Student: The target is a MazG-like nucleotide pyrophosphohydrolase family protein from Hyphomicrobiales.

Target sequence: MSLRLPQRFAKICDLDPVEQALEYEVLAEKASTLGRLQGKLERALVRLAEFEQAGGGAAERRERLVEEAGEALWYVAIQRDLCGLRVDAVFYRTFQVPRAVINRMGPARRGAP

Starting nanobody, numbered sequentially along the chain: EVQLVESGGGVVQPGGSLRLSCAASGFTGALNPMYWYRQAAGIERELIARILNDGSTYYVDSVKGRFTISRDNSENTMYLQMNSLRAEDTGLYYCAKIIADDDHKYKFIWGQGTLVTVSS

Predicted structure:
């Protein structure tokens, strides 16, 4: 027995022209948002990787970088779910997300100035 | 297995130009920043340019306006266009990528380097 997509994922080409235009606009906005969030995740992971390549340093700075990456990952995971995409081991491998970052998924703690 | 192969190095006069290439293989992920590093004699390897998947770039001040990093994702190749070369640009140029290991740490994967010599 195979799973079927929900009826809301029926072919867009079967909609009237106004409904088609709306569906394409919604898809485009979701994809654009996902692209922006994935860019933020990439930047956060790049900061962590460059910190580690430079020899690391203060544990507190590493912890902040991990927390920031965890927050960025969290937003990407939410947006992927909204786009009907899986958040699974393949996703984490594709983005090369370390377990420390996965374990810290969620809002970053506010640091004191 | 991710591998990087640089090419395009050579000998050039001051004011000249070279275009370096870095062909990457074995990588298909979405986290795909790529880097150019340079190592002159007696100096530690320094980051000179980086390109992110969204196309945004970084350059060290000494090469801004002279060097341009770019990438062709369809061929999995990164380039460094080097113009207005100076003697101090002489060095071994490496491309690099990040990969995460199983221990939650990133490591850089390096090519073997391509030599650029700027001399009259």
């Amino acid at each position: 027995m195979s799973l079927r997509l929900p009826q809301r994922f029926a072919k867009i080409c079967d909609l009237d022209p106004v409904e088609q235009a709306l569906e394409y606009e919604v898809l485009a906005e979701k994809a654009s948002t996902l692209g922006r969030l994935q860019g933020k995740l990439e930047r956060a992971l790049v900061r962590l990787a460059e910190f580690e390549q430079a020899g690391g340093g203060a544990a507190e700075r590493r912890e902040r970088l991990v927390e920031e990456a965890g927050e960025a990952l969290w937003y990407v995971a939410i947006q992927r779910d909204l786009c009907g995409l899986r958040v699974d081991a393949v996703f984490y491998r594709t983005f090369q997300v370390p377990r420390a970052v996965i374990n810290r998924m969620g809002p970053a703690r506010r640091g004191a100035p | 297995e991710v591998q990087l192969v640089e090419s395009g190095g050579g000998v050039v006069q001051p004011g000249g130009s070279l275009r370096l290439s870095c062909a990457a293989s074995g990588f298909t992920g979405a986290l795909n920043p790529m880097y150019w590093y340079r190592q002159a004699a007696g100096i530690e390897r320094e980051l000179i340019a980086r390109i992110l998947n969204d196309g945004s770039t970084y350059y060290v001040d000494s090469v801004k306006g002279r060097f341009t990093i770019s990438r062709d994702n369809s061929e999995n190749t990164m380039y460094l266009q080097m113009n207005s070369l100076r003697a101090e640009d002489t060095g071994l140029y490496y491309c690099a990528k990040i990969i995460a290991d199983d221990d939650h740490k990133y490591k850089f994967i390096w090519g073997q380097g391509t030599l650029v010599t700027v001399s009259s």

All structures and effects on binding here are computed predictions, not measurements.

The first mutant changes the binder's alanine 30 to serine, asparagine 53 to serine and histidine 104 to aspartate. What happens?

Tutor: Originally, Ala30 touches target Thr94 and Phe95, the Asn53 backbone hydrogen-bonds to target Glu42, and His104 meets target Pro98 and Arg99. Together, the mutations are predicted to stabilize the complex greatly, so this mutant becomes the template for further changes. Ser30 keeps a backbone bond to Thr94, Ser53 adds a side-chain bond to Glu42, and Asp104 rests against target Arg99 and Ala100. This comparison cannot divide the credit among them.

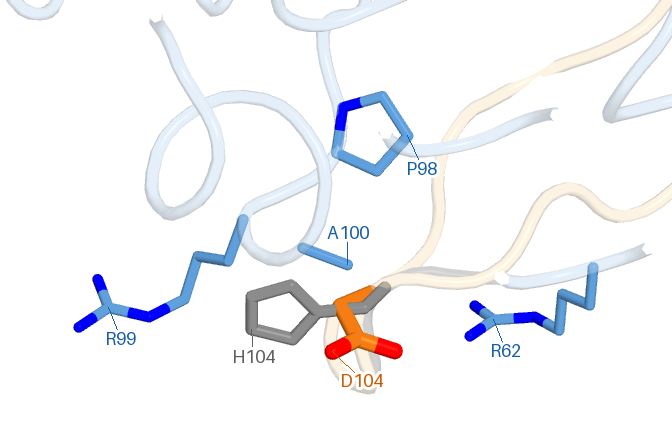
Histidine 104 to aspartate, with the old side chain gray, the new one orange, and target Arg62, Pro98, Arg99 and Ala100 blue. In every panel, a dashed line is a polar contact in that particular model; the text goes by what most predictions agree on, which may be fewer bonds.

Student: What about returning serine 30 to alanine?

Tutor: Ser30 touches target Phe95 and bonds backbone to backbone with target Thr94. Predicted stability is essentially unchanged, and the template keeps serine. Alanine makes the same backbone bond, which suggests the hydroxyl matters little.

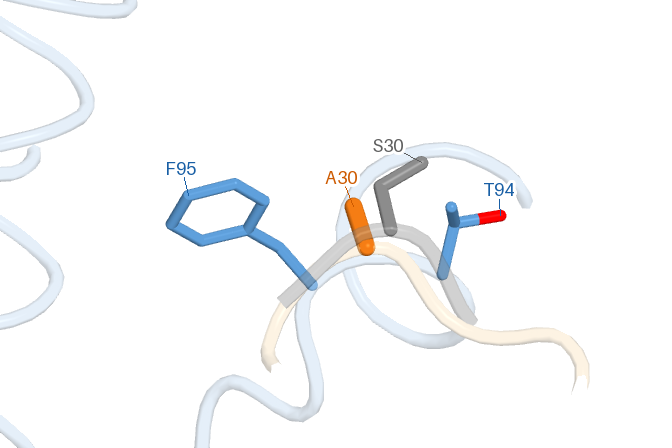
Serine 30 to alanine, beside target Thr94 and Phe95.

Student: And serine 53 back to asparagine?

Tutor: Ser53 holds target Glu42 through both backbone and side chain. The reversal is predicted to destabilize the complex severely, leaving no reliable binding arrangement. The short hydroxyl probably reaches the carboxylate in a way the larger amide cannot.

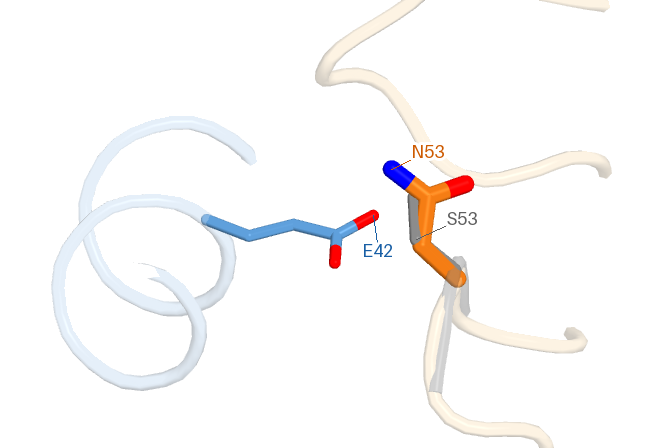
Serine 53 to asparagine, overlaid on the template's pose near target Glu42.

Student: How does aspartate 54 to tryptophan fare?

Tutor: Asp54, in CDR2, forms a salt bridge with target Arg43. Strong destabilization is predicted. Tryptophan lies against target Gln38, Gly39 and Glu42 instead, while binder Leu52 and Ser56 also lose contact with Arg43. The new packing apparently cannot replace that network.

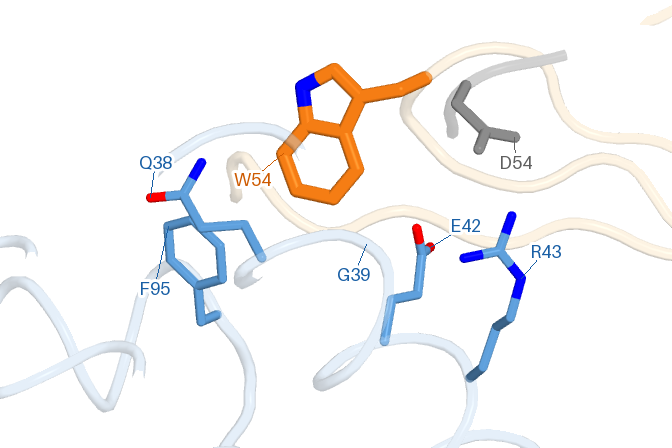
Aspartate 54 to tryptophan, among target Gln38, Gly39, Glu42 and Arg43.

Student: Suppose we change aspartate 54 to arginine?

Tutor: That reverses the charge facing target Arg43. It is predicted to destabilize the complex greatly, and the binder's placement becomes uncertain. Repulsion may contribute, but both replacements fit a need for the salt bridge.

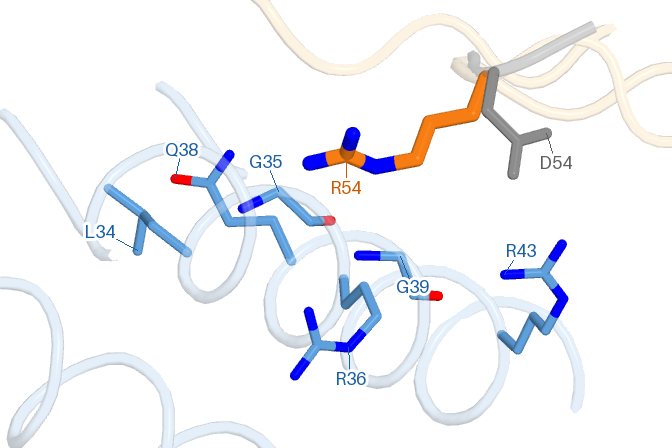
Aspartate 54 to arginine, overlaid on the template's pose near target Arg36, Gln38 and Arg43.

Student: What does the binder's alanine 100 to isoleucine do?

Tutor: This CDR3 alanine touches only target Gln96. The mutation is predicted to stabilize the complex and joins the template. Ile100 spans target Gln96, Val97 and Pro98, so the larger nonpolar side chain likely helps by covering more of that loop.

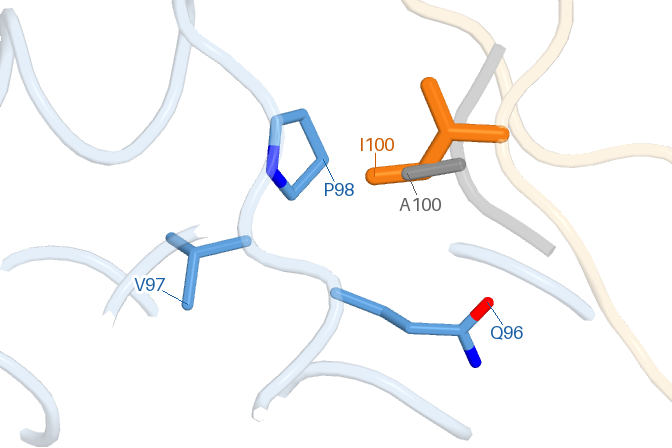
Alanine 100 to isoleucine, against target Gln96, Val97 and Pro98.

Student: How does serine 53 to asparagine behave in this template?

Tutor: Ser53 still makes both kinds of bond to target Glu42. Again the prediction is a large destabilization, with no dependable pose. The added CDR3 packing does not seem to compensate.

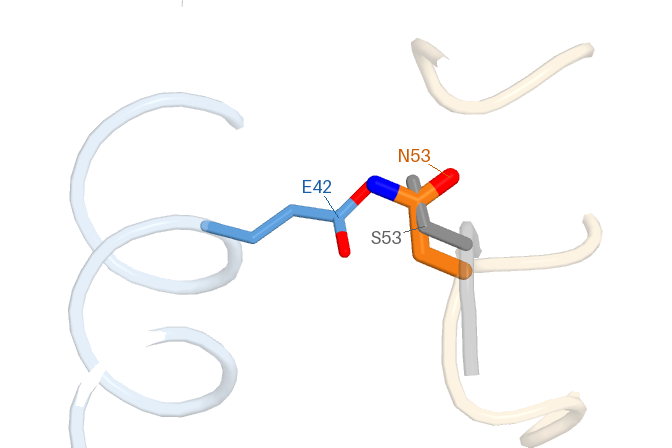
Serine 53 to asparagine, superimposed on the updated template's pose beside target Glu42.

Student: What about aspartate 104 to isoleucine, lysine 105 to serine and phenylalanine 108 to asparagine together?

Tutor: Here Asp104 forms a salt bridge with target Arg99 and bonds to the backbone of target Arg99 and Ala100. Lys105 touches target Glu52, and Phe108 covers target Ala49 and Gln53. The combination is predicted to destabilize the complex sharply. Ile104 only grazes target Arg62 and Pro98, Ser105 hardly reaches Glu52, and Asn108 retains just Gln53. Any of these losses could be responsible.

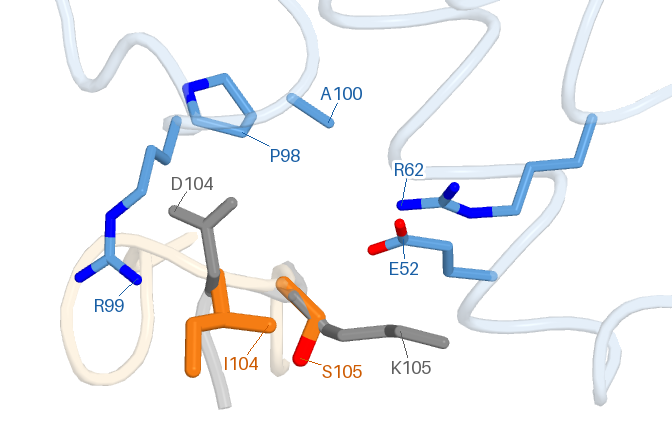
Aspartate 104 to isoleucine and lysine 105 to serine, near target Glu52, Arg62, Pro98 and Arg99.

Student: And phenylalanine 27 to glycine, proline 33 to phenylalanine and arginine 50 to alanine?

Tutor: Phe27 brushes target Gln96, Pro33 and Arg50 sit against target Val46, and Arg50 pairs with target Glu50. A far less stable complex is predicted, with no trustworthy pose. Losing the salt bridge or crowding Val46 could explain it, but neither is tested alone.

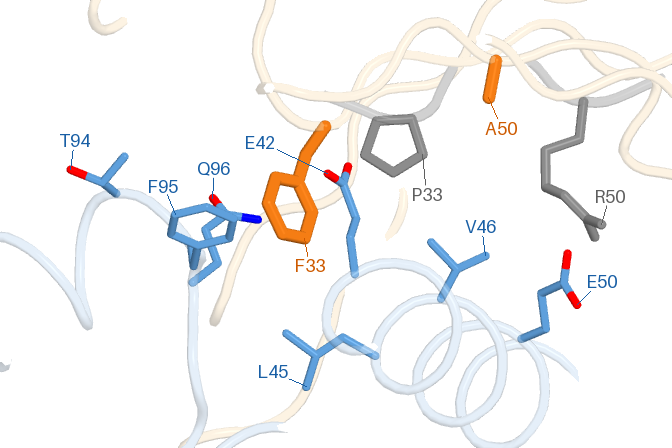
Proline 33 to phenylalanine and arginine 50 to alanine, around target Val46 and Glu50.

Student: What happens with leucine 31 to tyrosine?

Tutor: Leu31, in CDR1, nestles against target Glu42 and Phe95. Tyrosine is predicted to destabilize the complex. It keeps those partners and adds target Gln96, but binder Leu52 loses Glu42, and binder Asp54 ends up near that like charge. The ring's bulk may disturb its neighbours.

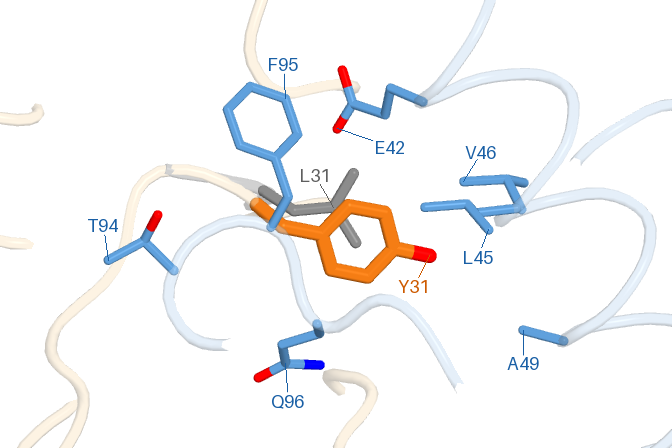
Leucine 31 to tyrosine, beside target Glu42, Phe95 and Gln96.

Student: And leucine 31 to asparagine?

Tutor: This puts a polar amide against the same target residues, Glu42 and Phe95. The predicted destabilization is large, and no clear binding mode emerges. Taken with tyrosine, it suggests this spot prefers a medium-sized nonpolar side chain.

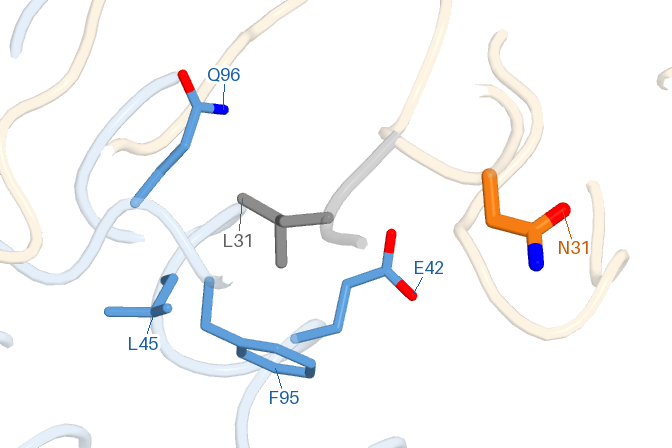
Leucine 31 to asparagine, overlaid on the template's pose near target Glu42, Leu45 and Phe95.

Student: How about tyrosine 35 to arginine?

Tutor: Tyr35 lies against target Glu50 and hydrogen-bonds to it. Arginine is predicted to destabilize the complex heavily, and its contacts cannot be assigned reliably. Binder Arg50 already pairs with that glutamate, so another positive charge may be a poor trade for an aromatic ring.

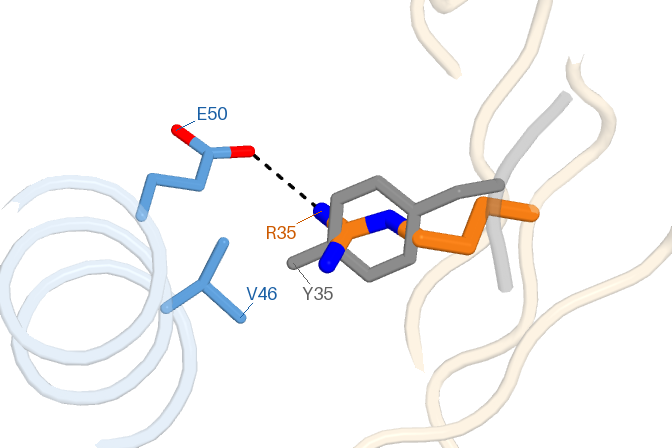
Tyrosine 35 to arginine, near target Val46 and Glu50.

Student: What follows from aspartate 54 to asparagine, isoleucine 98 to tyrosine and isoleucine 100 to valine?

Tutor: Asp54 pairs with target Arg43, Ile98 touches target Ala49 and bonds through its backbone to target Gln96, and Ile100 covers the target loop. This mutant is predicted to destabilize the complex greatly, with no settled pose. Removing the charge at 54 fits the earlier results there, though the other mutations may contribute.

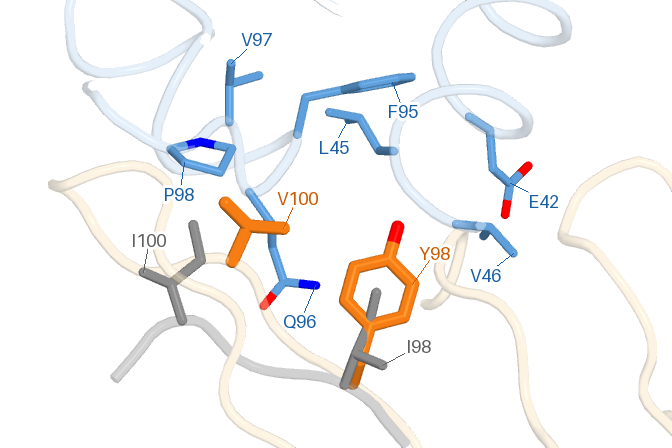
Isoleucine 98 to tyrosine and isoleucine 100 to valine, overlaid on the template's pose near target Val46, Gln96 and Pro98.

Student: And isoleucine 98 to aspartate, isoleucine 100 to leucine and lysine 105 to arginine?

Tutor: The old residues meet the target at Ala49, the Gln96 to Pro98 loop and Glu52, respectively. Predicted stability drops steeply, and the binder has no convincing placement. A charge beside nonpolar Ala49 could be costly, but the three effects cannot be separated.

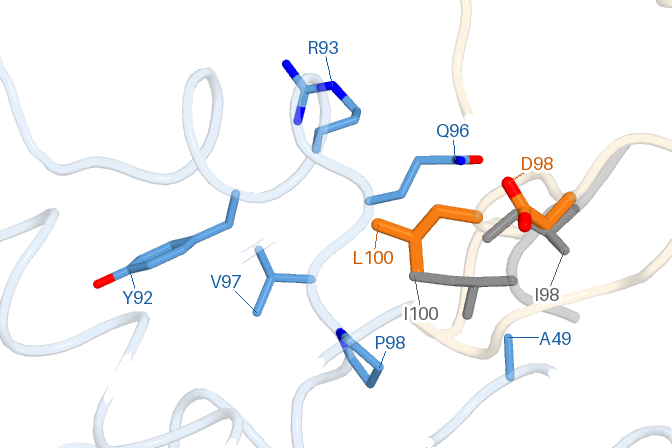
Isoleucine 98 to aspartate and isoleucine 100 to leucine, overlaid on the template's pose near target Ala49, Gln96 and Pro98.

Student: What does tyrosine 35 to tryptophan do?

Tutor: Tyr35's partner is still target Glu50. Tryptophan is predicted to stabilize the complex and is carried into the template. It preserves a hydrogen bond to Glu50 and reaches target Val46, while binder framework residues Tyr37 and Trp110 gain contact with target Gln53. The broader ring probably adds packing while still donating a hydrogen bond.

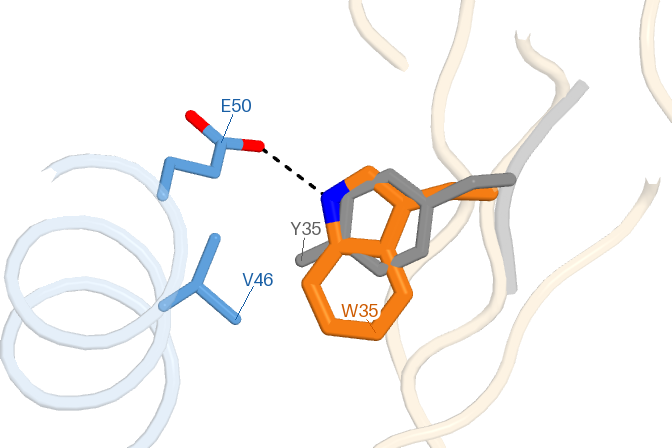
Tyrosine 35 to tryptophan, against target Val46 and Glu50.

Student: And isoleucine 98 to threonine?

Tutor: Ile98 meets target Ala49 with its side chain and target Gln96 with its backbone. The mutation is predicted to leave stability about the same, so isoleucine stays. Threonine loses the Ala49 contact but keeps the backbone bond, suggesting that this bit of packing is dispensable.

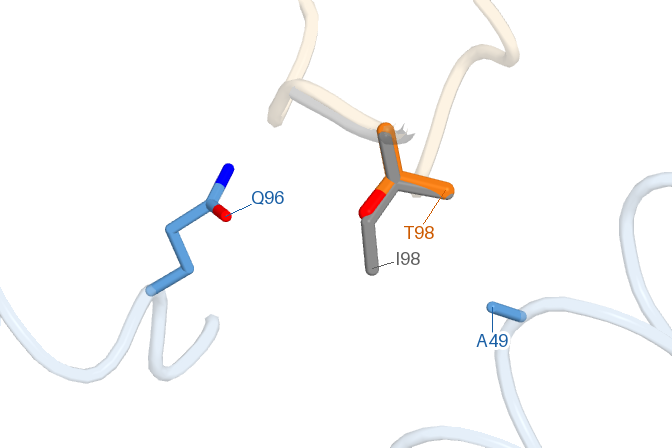
Isoleucine 98 to threonine, beside target Ala49 and Gln96.

Student: Which design comes out best overall?

Tutor: The template carrying Ser30, Trp35, Ser53, Ile100 and Asp104, which is predicted to form a far more stable complex than the starting nanobody.

Its sequence: EVQLVESGGGVVQPGGSLRLSCAASGFTGSLNPMWWYRQAAGIERELIARILSDGSTYYVDSVKGRFTISRDNSENTMYLQMNSLRAEDTGLYYCAKIIIDDDDKYKFIWGQGTLVTVSS

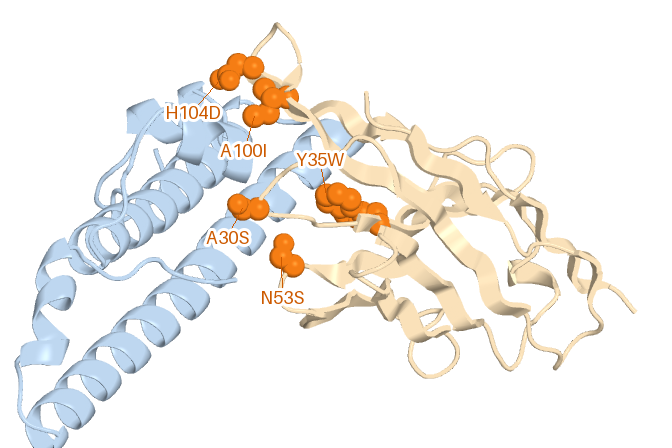
The final complex, with the target pale blue, the binder pale orange and side chains that differ from the start as orange spheres.

Student: So what does this target want from a binder?

Tutor: Along the target helix, the predictions favor a small hydroxyl at binder position 53 for Glu42, a negative charge at 54 for Arg43, and an aromatic hydrogen-bond donor at 35, preferably tryptophan, for Val46 and Glu50. They also favor nonpolar packing, with leucine at 31 against target Phe95 and isoleucine at 100 across target Gln96 to Pro98.

Binder Arg50, Asp104, Lys105 and Phe108 look worth keeping, though they change only in combinations. Position 30 tolerates alanine and 98 tolerates threonine, each with its backbone bond intact. The predictions argue against asparagine at 53, losing the acid at 54, arginine at 35, and bulky or polar replacements at 31.